# A helical minibinder against a TF-B3 domain

The starting design was a minibinder of 77 residues in three helices, modelled against a TF-B3 domain-containing protein from Salicaceae.

Target sequence, possibly one domain of the full protein: MEIFTKQLTSIDIERGLVLPTDSNLEPLPPFHGARTIELSTMVVVQSAAGITTLLGGEPVTIHCSTRLGRLTFTRGWHDIARCAGLGSGDIVTFYQDDNEGAQYKMIVRSAG

Starting design: HLSFPEQMARIERDRAGNLARFLPGKTKAEVRRSKRHNLRFNREQYEAGNLTEEQYRAMGQIIERIFAYLIERAPDQ

Modelled complex:
């Protein structure tokens, strides 16, 4: 189940991935009063040819919290962006998916 | 328009870069586990019909080459 697809901005790279306002939040765990929730995700890199590979072969824990009134991925996201070499204009799709001990899947694609 | 060998070469370069950013802080055991997960993922993509047989074989060779290098450089502990 897709949660969002976003074309990254420089703000997403520098300060954290801001979730689109039209994101499907239903698959996310409830905060239950906490300021931050943790999400475990596999990360897949997609080439221009459509071939997909695992970023590192292990789940990544990302933190989701509110920043300036918007849900934002912070800790863990910067590691993903750095390891995959992501920049402004690249595309991220985030899904609910149960694999390899992770509840989510992130697909990242370079714009070129 | 890239030929198949050119596409595979680009994928190998990008993949090597992505995976090399993992090497700091990983032991040989952790890198071997990542290799097993990458080979399994590649097989699953092929079985799901997302790769041709040629793509599957080429990607497997890329995984073997990159991880052989990474395992060699990773610390034992």
């Amino acid at each position: 189940m897709e949660i969002f697809t976003k074309q990254l901005t420089s703000i997403d790279i520098e300060r954290g991935l801001v979730l689109p306002t039209d994101s499907n939040l239903e698959p996310l765990p409830p905060f239950h009063g906490a300021r931050t929730i943790e999400l475990s995700t596999m990360v897949v890199v997609q080439s221009a040819a459509g071939i997909t590979t695992l970023l590192g072969g292990e789940p990544v824990t990302i933190h989701c919290s509110t920043r300036l009134g918007r849900l934002t991925f912070t800790r863990g996201w910067h590691d993903i962006a750095r390891c995959a070499g992501l920049g402004s204009g690249d595309i991220v799709t985030f899904y609910q998916d149960d694999n390899e001990g992770a509840q989510y899947k992130m697909i990242v694609r370079s714009a070129g | 328009h890239l030929s198949f060998p050119e596409q595979m070469a680009r994928i190998e370069r990008d993949r090597a870069g992505n995976l090399a950013r993992f090497l700091p802080g990983k032991t040989k055991a952790e890198v071997r586990r990542s290799k097993r997960h990458n080979l399994r993922f590649n097989r699953e993509q092929y079985e799901a019909g997302n790769l041709t047989e040629e793509q599957y074989r080429a990607m497997g060779q890329i995984i073997e080459r990159i991880f052989a290098y990474l395992i060699e450089r990773a610390p034992d502990q």

The binder sat along the target strand running from Ile51 to Leu55 and the loop that follows it, Gly56 to Glu58. Binder helix 1 followed the strand and reached a target helix at Arg82 and Cys83. Helix 2 laid the binder's Phe41 across the strand and made polar contacts with the loop, while helix 3 helped to cover target Ile51.

All structures and effects described here were computed, and none was confirmed by experiment. Each mutant carried substitutions in the binder and was compared with the baseline, the best design up to that point.

## Helix 1 along the target strand

Asn18Arg was predicted to be beneficial. The asparagine in helix 1 had touched only target Leu55. Arginine kept that contact, extended to target Val45 and Ala84, and hydrogen bonded to target Thr53, although binder Arg15 gave up its own hydrogen bonds to the strand. The long side chain probably suited this site by offering both a nonpolar stem and a polar tip. This mutant became the baseline.

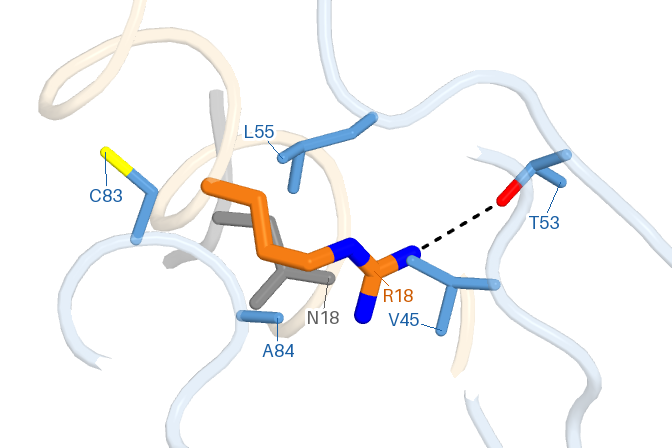
Asn18Arg, with the old side chain in gray, the new one in orange, and target Val45, Thr53, Leu55 and Ala84 in blue. The close-ups each come from a single predicted structure, whose polar contacts are dashed; the discussion ignores those that don't recur across predictions.

Arg15Leu was predicted to be neutral, so the baseline stood. Leucine rested against target Thr53 just as arginine had, which suggested that position 15 could do its packing without a positive charge.

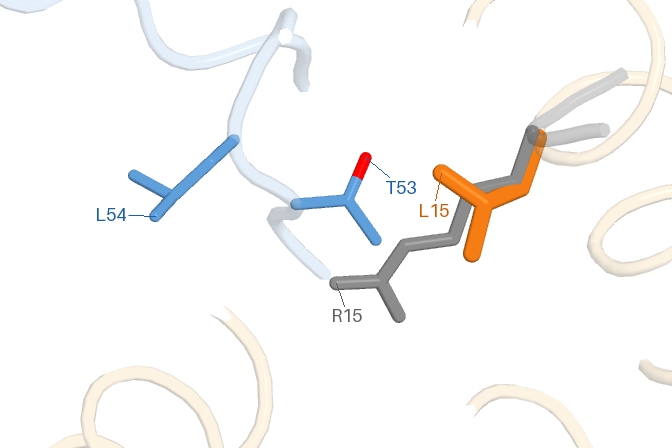
Arg15Leu beside target Thr53 and Leu54.

The predicted effect of Met8His was strongly negative. Methionine had only grazed target Ile51, histidine made no lasting contact, and binder Met59 also lost its hold on that isoleucine. A polar ring may have disturbed the nonpolar packing there, though such small contact changes hardly explained so large an effect.

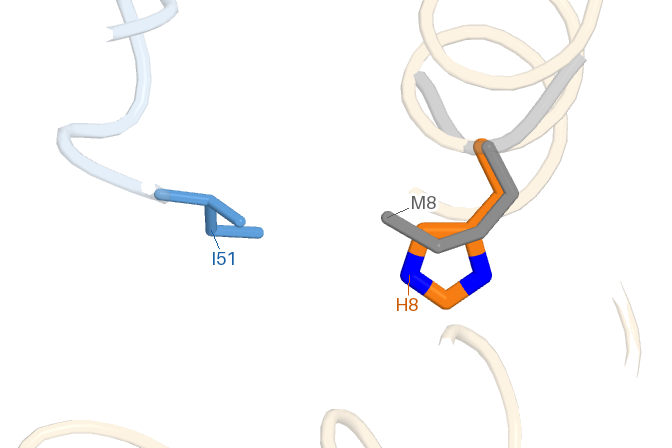
Met8His near target Ile51.

## The strand and loop between helices 1 and 2

Arg18Pro with Phe41Ile was predicted to be highly deleterious, and the binder could not be placed reliably. Binder Arg18 had bridged the target's strands and helix, and Phe41 had covered target Val44, Thr52, Thr53 and Leu54. Proline tends to break helices and isoleucine lacks a broad ring, so either could have been responsible.

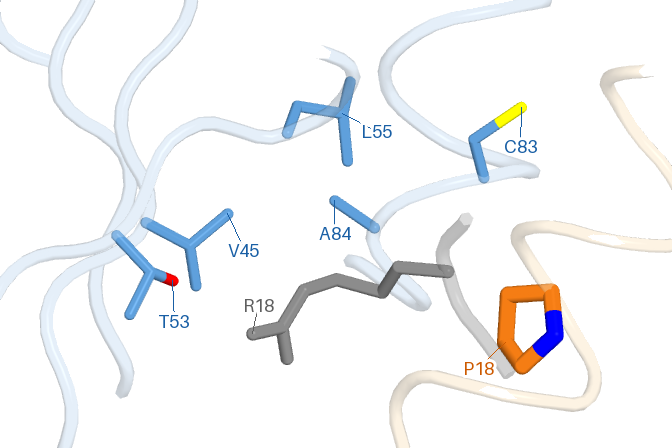
Arg18Pro overlaid on the baseline pose, with target Val45, Thr53, Leu55 and Ala84.

Pairing Phe41Asn with Gln45Arg was predicted to be very harmful. The pair replaced the aromatic ring with a small polar group and altered the residue that had hydrogen bonded to target Thr52. Loss of nonpolar cover over the strand was a plausible cause, but no trustworthy pose emerged to show it.

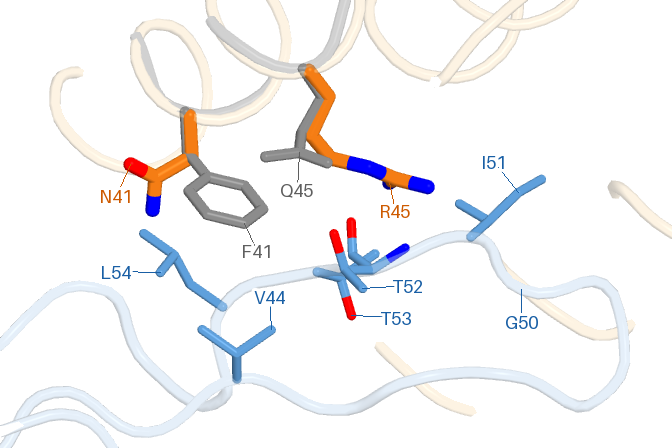
Phe41Asn and Gln45Arg overlaid on the baseline pose, with target Val44 and Gly50 through Leu54.

For Ser34Lys with Phe41Trp, the predicted effect was strongly negative. Serine had hydrogen bonded to target Glu58 and the Gly56 backbone, whereas lysine formed a salt bridge with Glu58. Tryptophan left target Thr53, reached Lys105 and hydrogen bonded to Thr52. These contacts looked reasonable and did not explain the outcome, although either larger side chain may have crowded the interface.

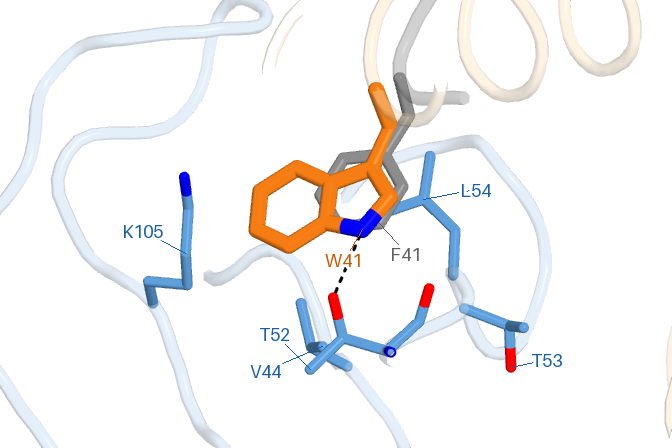
Phe41Trp among target Val44, Thr52, Thr53, Leu54 and Lys105.

Met8Arg and Ser34Asp together were predicted to be severely deleterious, leaving the binder's position uncertain. In the baseline pose, arginine would have brought a charge near the target's nonpolar Ile51, and aspartate would have faced the like charge of target Glu58. Either mismatch might have mattered.

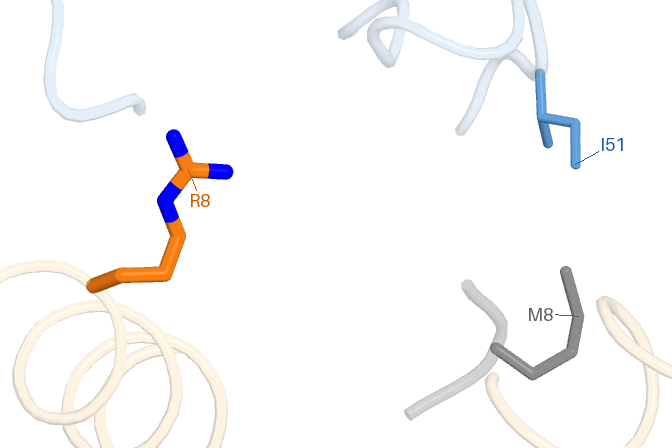
Met8Arg overlaid on the baseline pose, near target Ile51.

## The middle and end of helix 1

The mutant carrying Arg15Asp and Leu19Ile was predicted to be very harmful and gave no dependable pose. The original residues had lain against target Thr53 and Gly56, respectively. Aspartate offers little packing surface, and both new residues favor helices less than those they replaced, but their effects could not be separated.

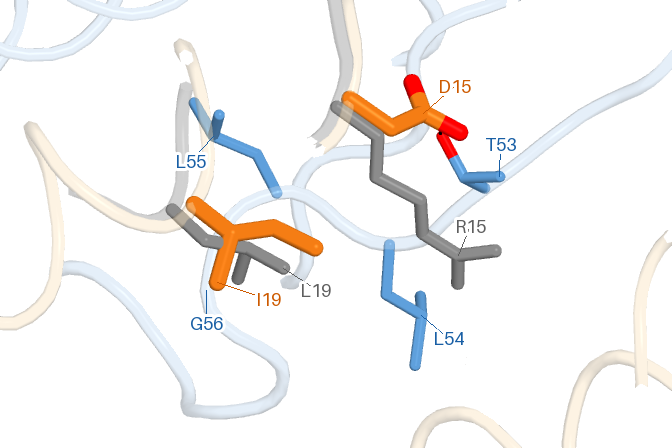
Arg15Asp and Leu19Ile alongside target Thr53 through Gly56.

Arg21Trp was predicted to be deleterious. Arginine had hydrogen bonded to the backbone of target Arg82 and Cys83, while tryptophan merely leaned on them. Binder Arg18 also lost its bond to target Thr53 and traded contact with Ala84 for Cys83. The end of a helix exposes carbonyl oxygens, which probably suited a flexible, positive donor better than a bulky ring.

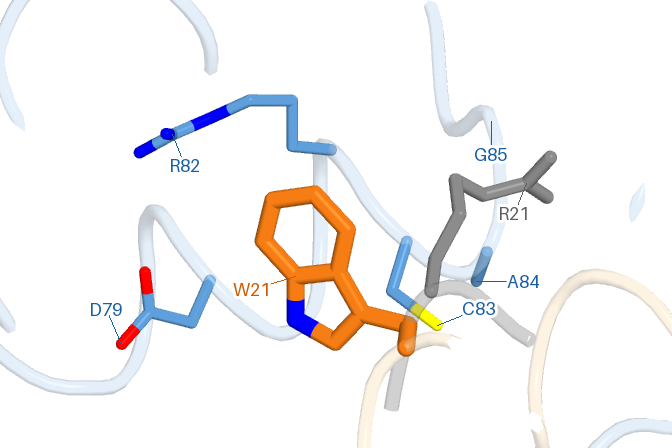
Arg21Trp beside target Asp79 and Arg82 through Gly85.

Leu23Arg had a negative predicted effect. Leucine had just brushed target Gly56, and arginine found no stable partner. Binder Ser34 and Arg21 lost their hydrogen bonds to the backbone of target Gly56 and Arg82, respectively, so the leucine may have served mainly to position other binder residues.

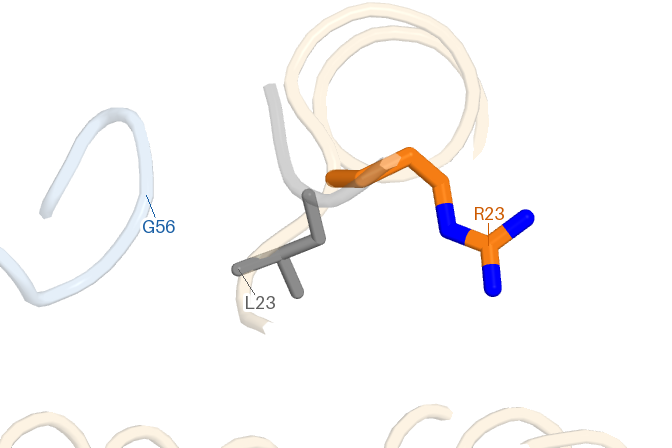
Leu23Arg near target Gly56.

## The target loop and the binder's turn into helix 2

Arg15Tyr with His37Asn was predicted to be helpful, and both entered the baseline. Tyrosine kept the packing against target Thr53, and asparagine, like histidine, touched target Gly57 and hydrogen bonded to its backbone. Binder Met8 settled onto target Ile51, while binder Phe22 left target Glu58. A broader ring or a more compact hydrogen bonding group may have fitted better, but neither could be credited alone.

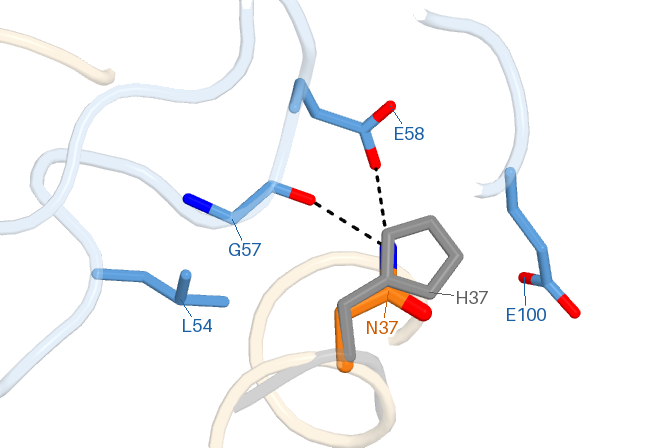
His37Asn with target Leu54, Gly57, Glu58 and Glu100.

The predicted effect of Pro24Ala with Ala29Arg was positive, and this pair was also carried forward. Position 24 lay in the binder's loop and position 29 in helix 2, and neither held the target before or after. Binder Phe22 regained contact with target Glu58. The benefit may have been indirect, perhaps through the shape of the turn, as the contacts gave no clear explanation.

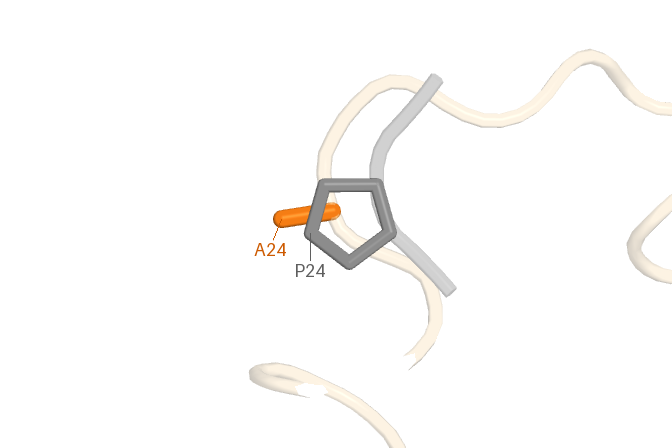
Pro24Ala, with no target residue close enough to be drawn.

## From target Ile51 to Gly56

Gln55Met, in helix 3, was predicted to be neutral and was not kept. Methionine met target Ile51 as glutamine had, but binder Met8, Ile11 and Leu51 all lost contact with it. Any gain from a more nonpolar side chain may have been offset by those losses.

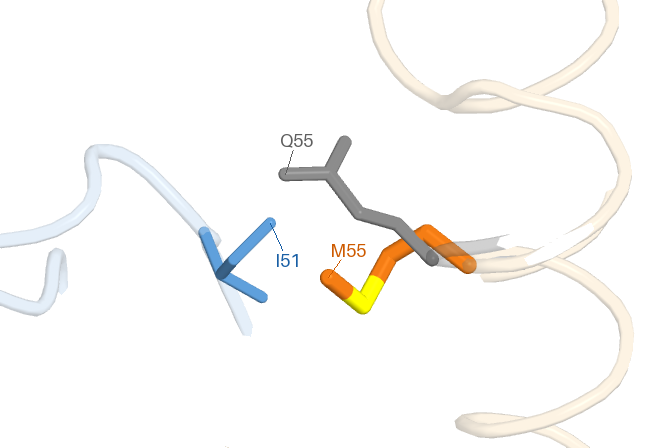
Gln55Met beside target Ile51.

Leu19Glu was predicted to be harmless but no improvement, leaving the baseline unchanged. Packing against target Gly56 gave way to a hydrogen bond with its backbone. Binder Arg40 gained a salt bridge to target Glu100, while binder Arg21 and Phe22 lost contacts with target Arg82 and Glu58. The exchanges apparently balanced.

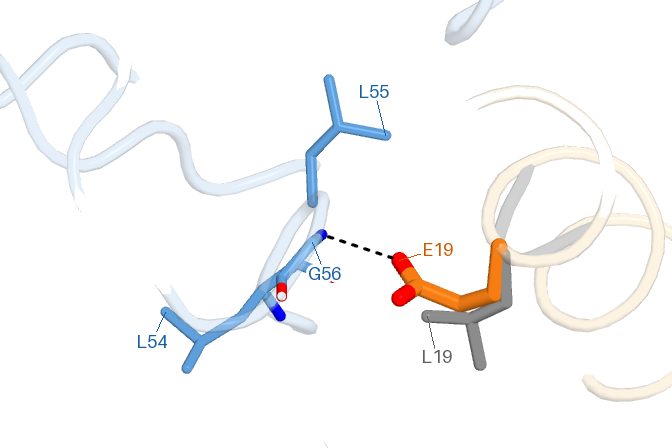
Leu19Glu next to target Leu54, Leu55 and Gly56.

Combining Ile11Val with Arg18Tyr was predicted to be harmful. The shorter valine scarcely reached target Ser47 and Ile51, against which isoleucine had packed. Tyrosine preserved arginine's contacts with target Val45, Leu55 and Thr53 but missed Ala84. Both substitutions gave up some packing, and either could have caused the decline.

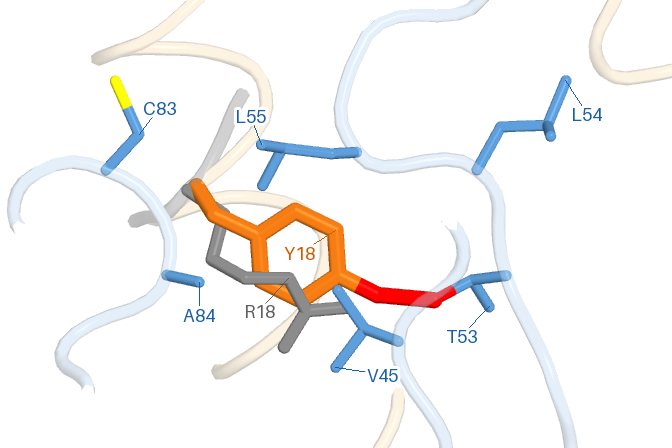
Arg18Tyr among target Val45, Thr53, Leu55 and Ala84.

For Met59Ser, in helix 3, the predicted effect was negative. Methionine had pressed against target Ile51, which serine only skimmed. A short polar side chain probably left this nonpolar residue less well covered.

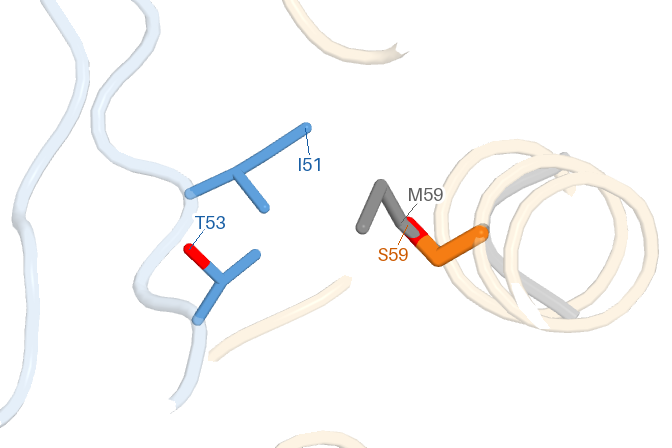
Met59Ser near target Ile51 and Thr53.

## The interface as a whole

The best design carried Arg15Tyr, Asn18Arg, Pro24Ala, Ala29Arg and His37Asn. Relative to the start, their combined predicted effect was strongly positive, and the interface was modelled with confidence.

Final design: HLSFPEQMARIERDYAGRLARFLAGKTKREVRRSKRNNLRFNREQYEAGNLTEEQYRAMGQIIERIFAYLIERAPDQ

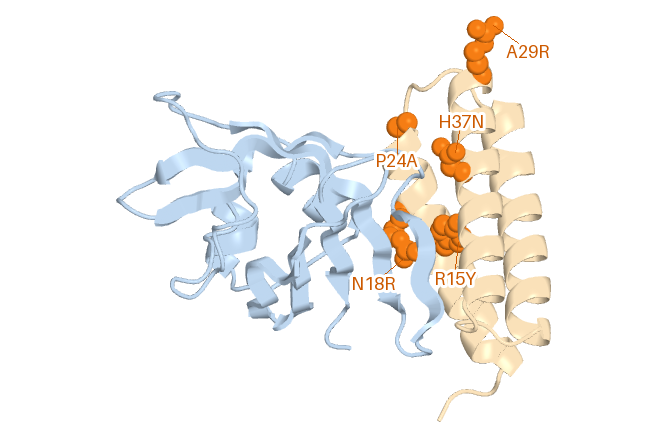
The final complex, with the target in pale blue, the binder in pale orange, and side chains that differ from the start as orange spheres.

The predictions favored a binder that covered the target strand with nonpolar surface and hydrogen bonded to the neighboring loop and helix. Along helix 1, they favored arginine at 18 to span target Val45, Thr53, Leu55 and Ala84, and arginine at 21 to meet the backbone of the target helix. Binder position 15 accepted arginine, leucine or tyrosine, each able to pack against target Thr53, and position 19 accepted leucine or glutamate.

Around target Ile51, the favored arrangement was a nonpolar cluster that included binder Met8, Ile11 and Met59. On helix 2, it kept Phe41 over the strand and Gln45 at target Thr52, with the compact polar Ser34 and Asn37 facing the target's glycine backbone. These helix 2 positions and Ile11 were changed only in pairs, so their individual requirements remained less certain.

The predictions argued against histidine at binder position 8, serine at 59, tryptophan at 21 and arginine at 23. More tentatively, they also discouraged proline or aspartate in the middle of helix 1, a charge at 34, and replacing Phe41.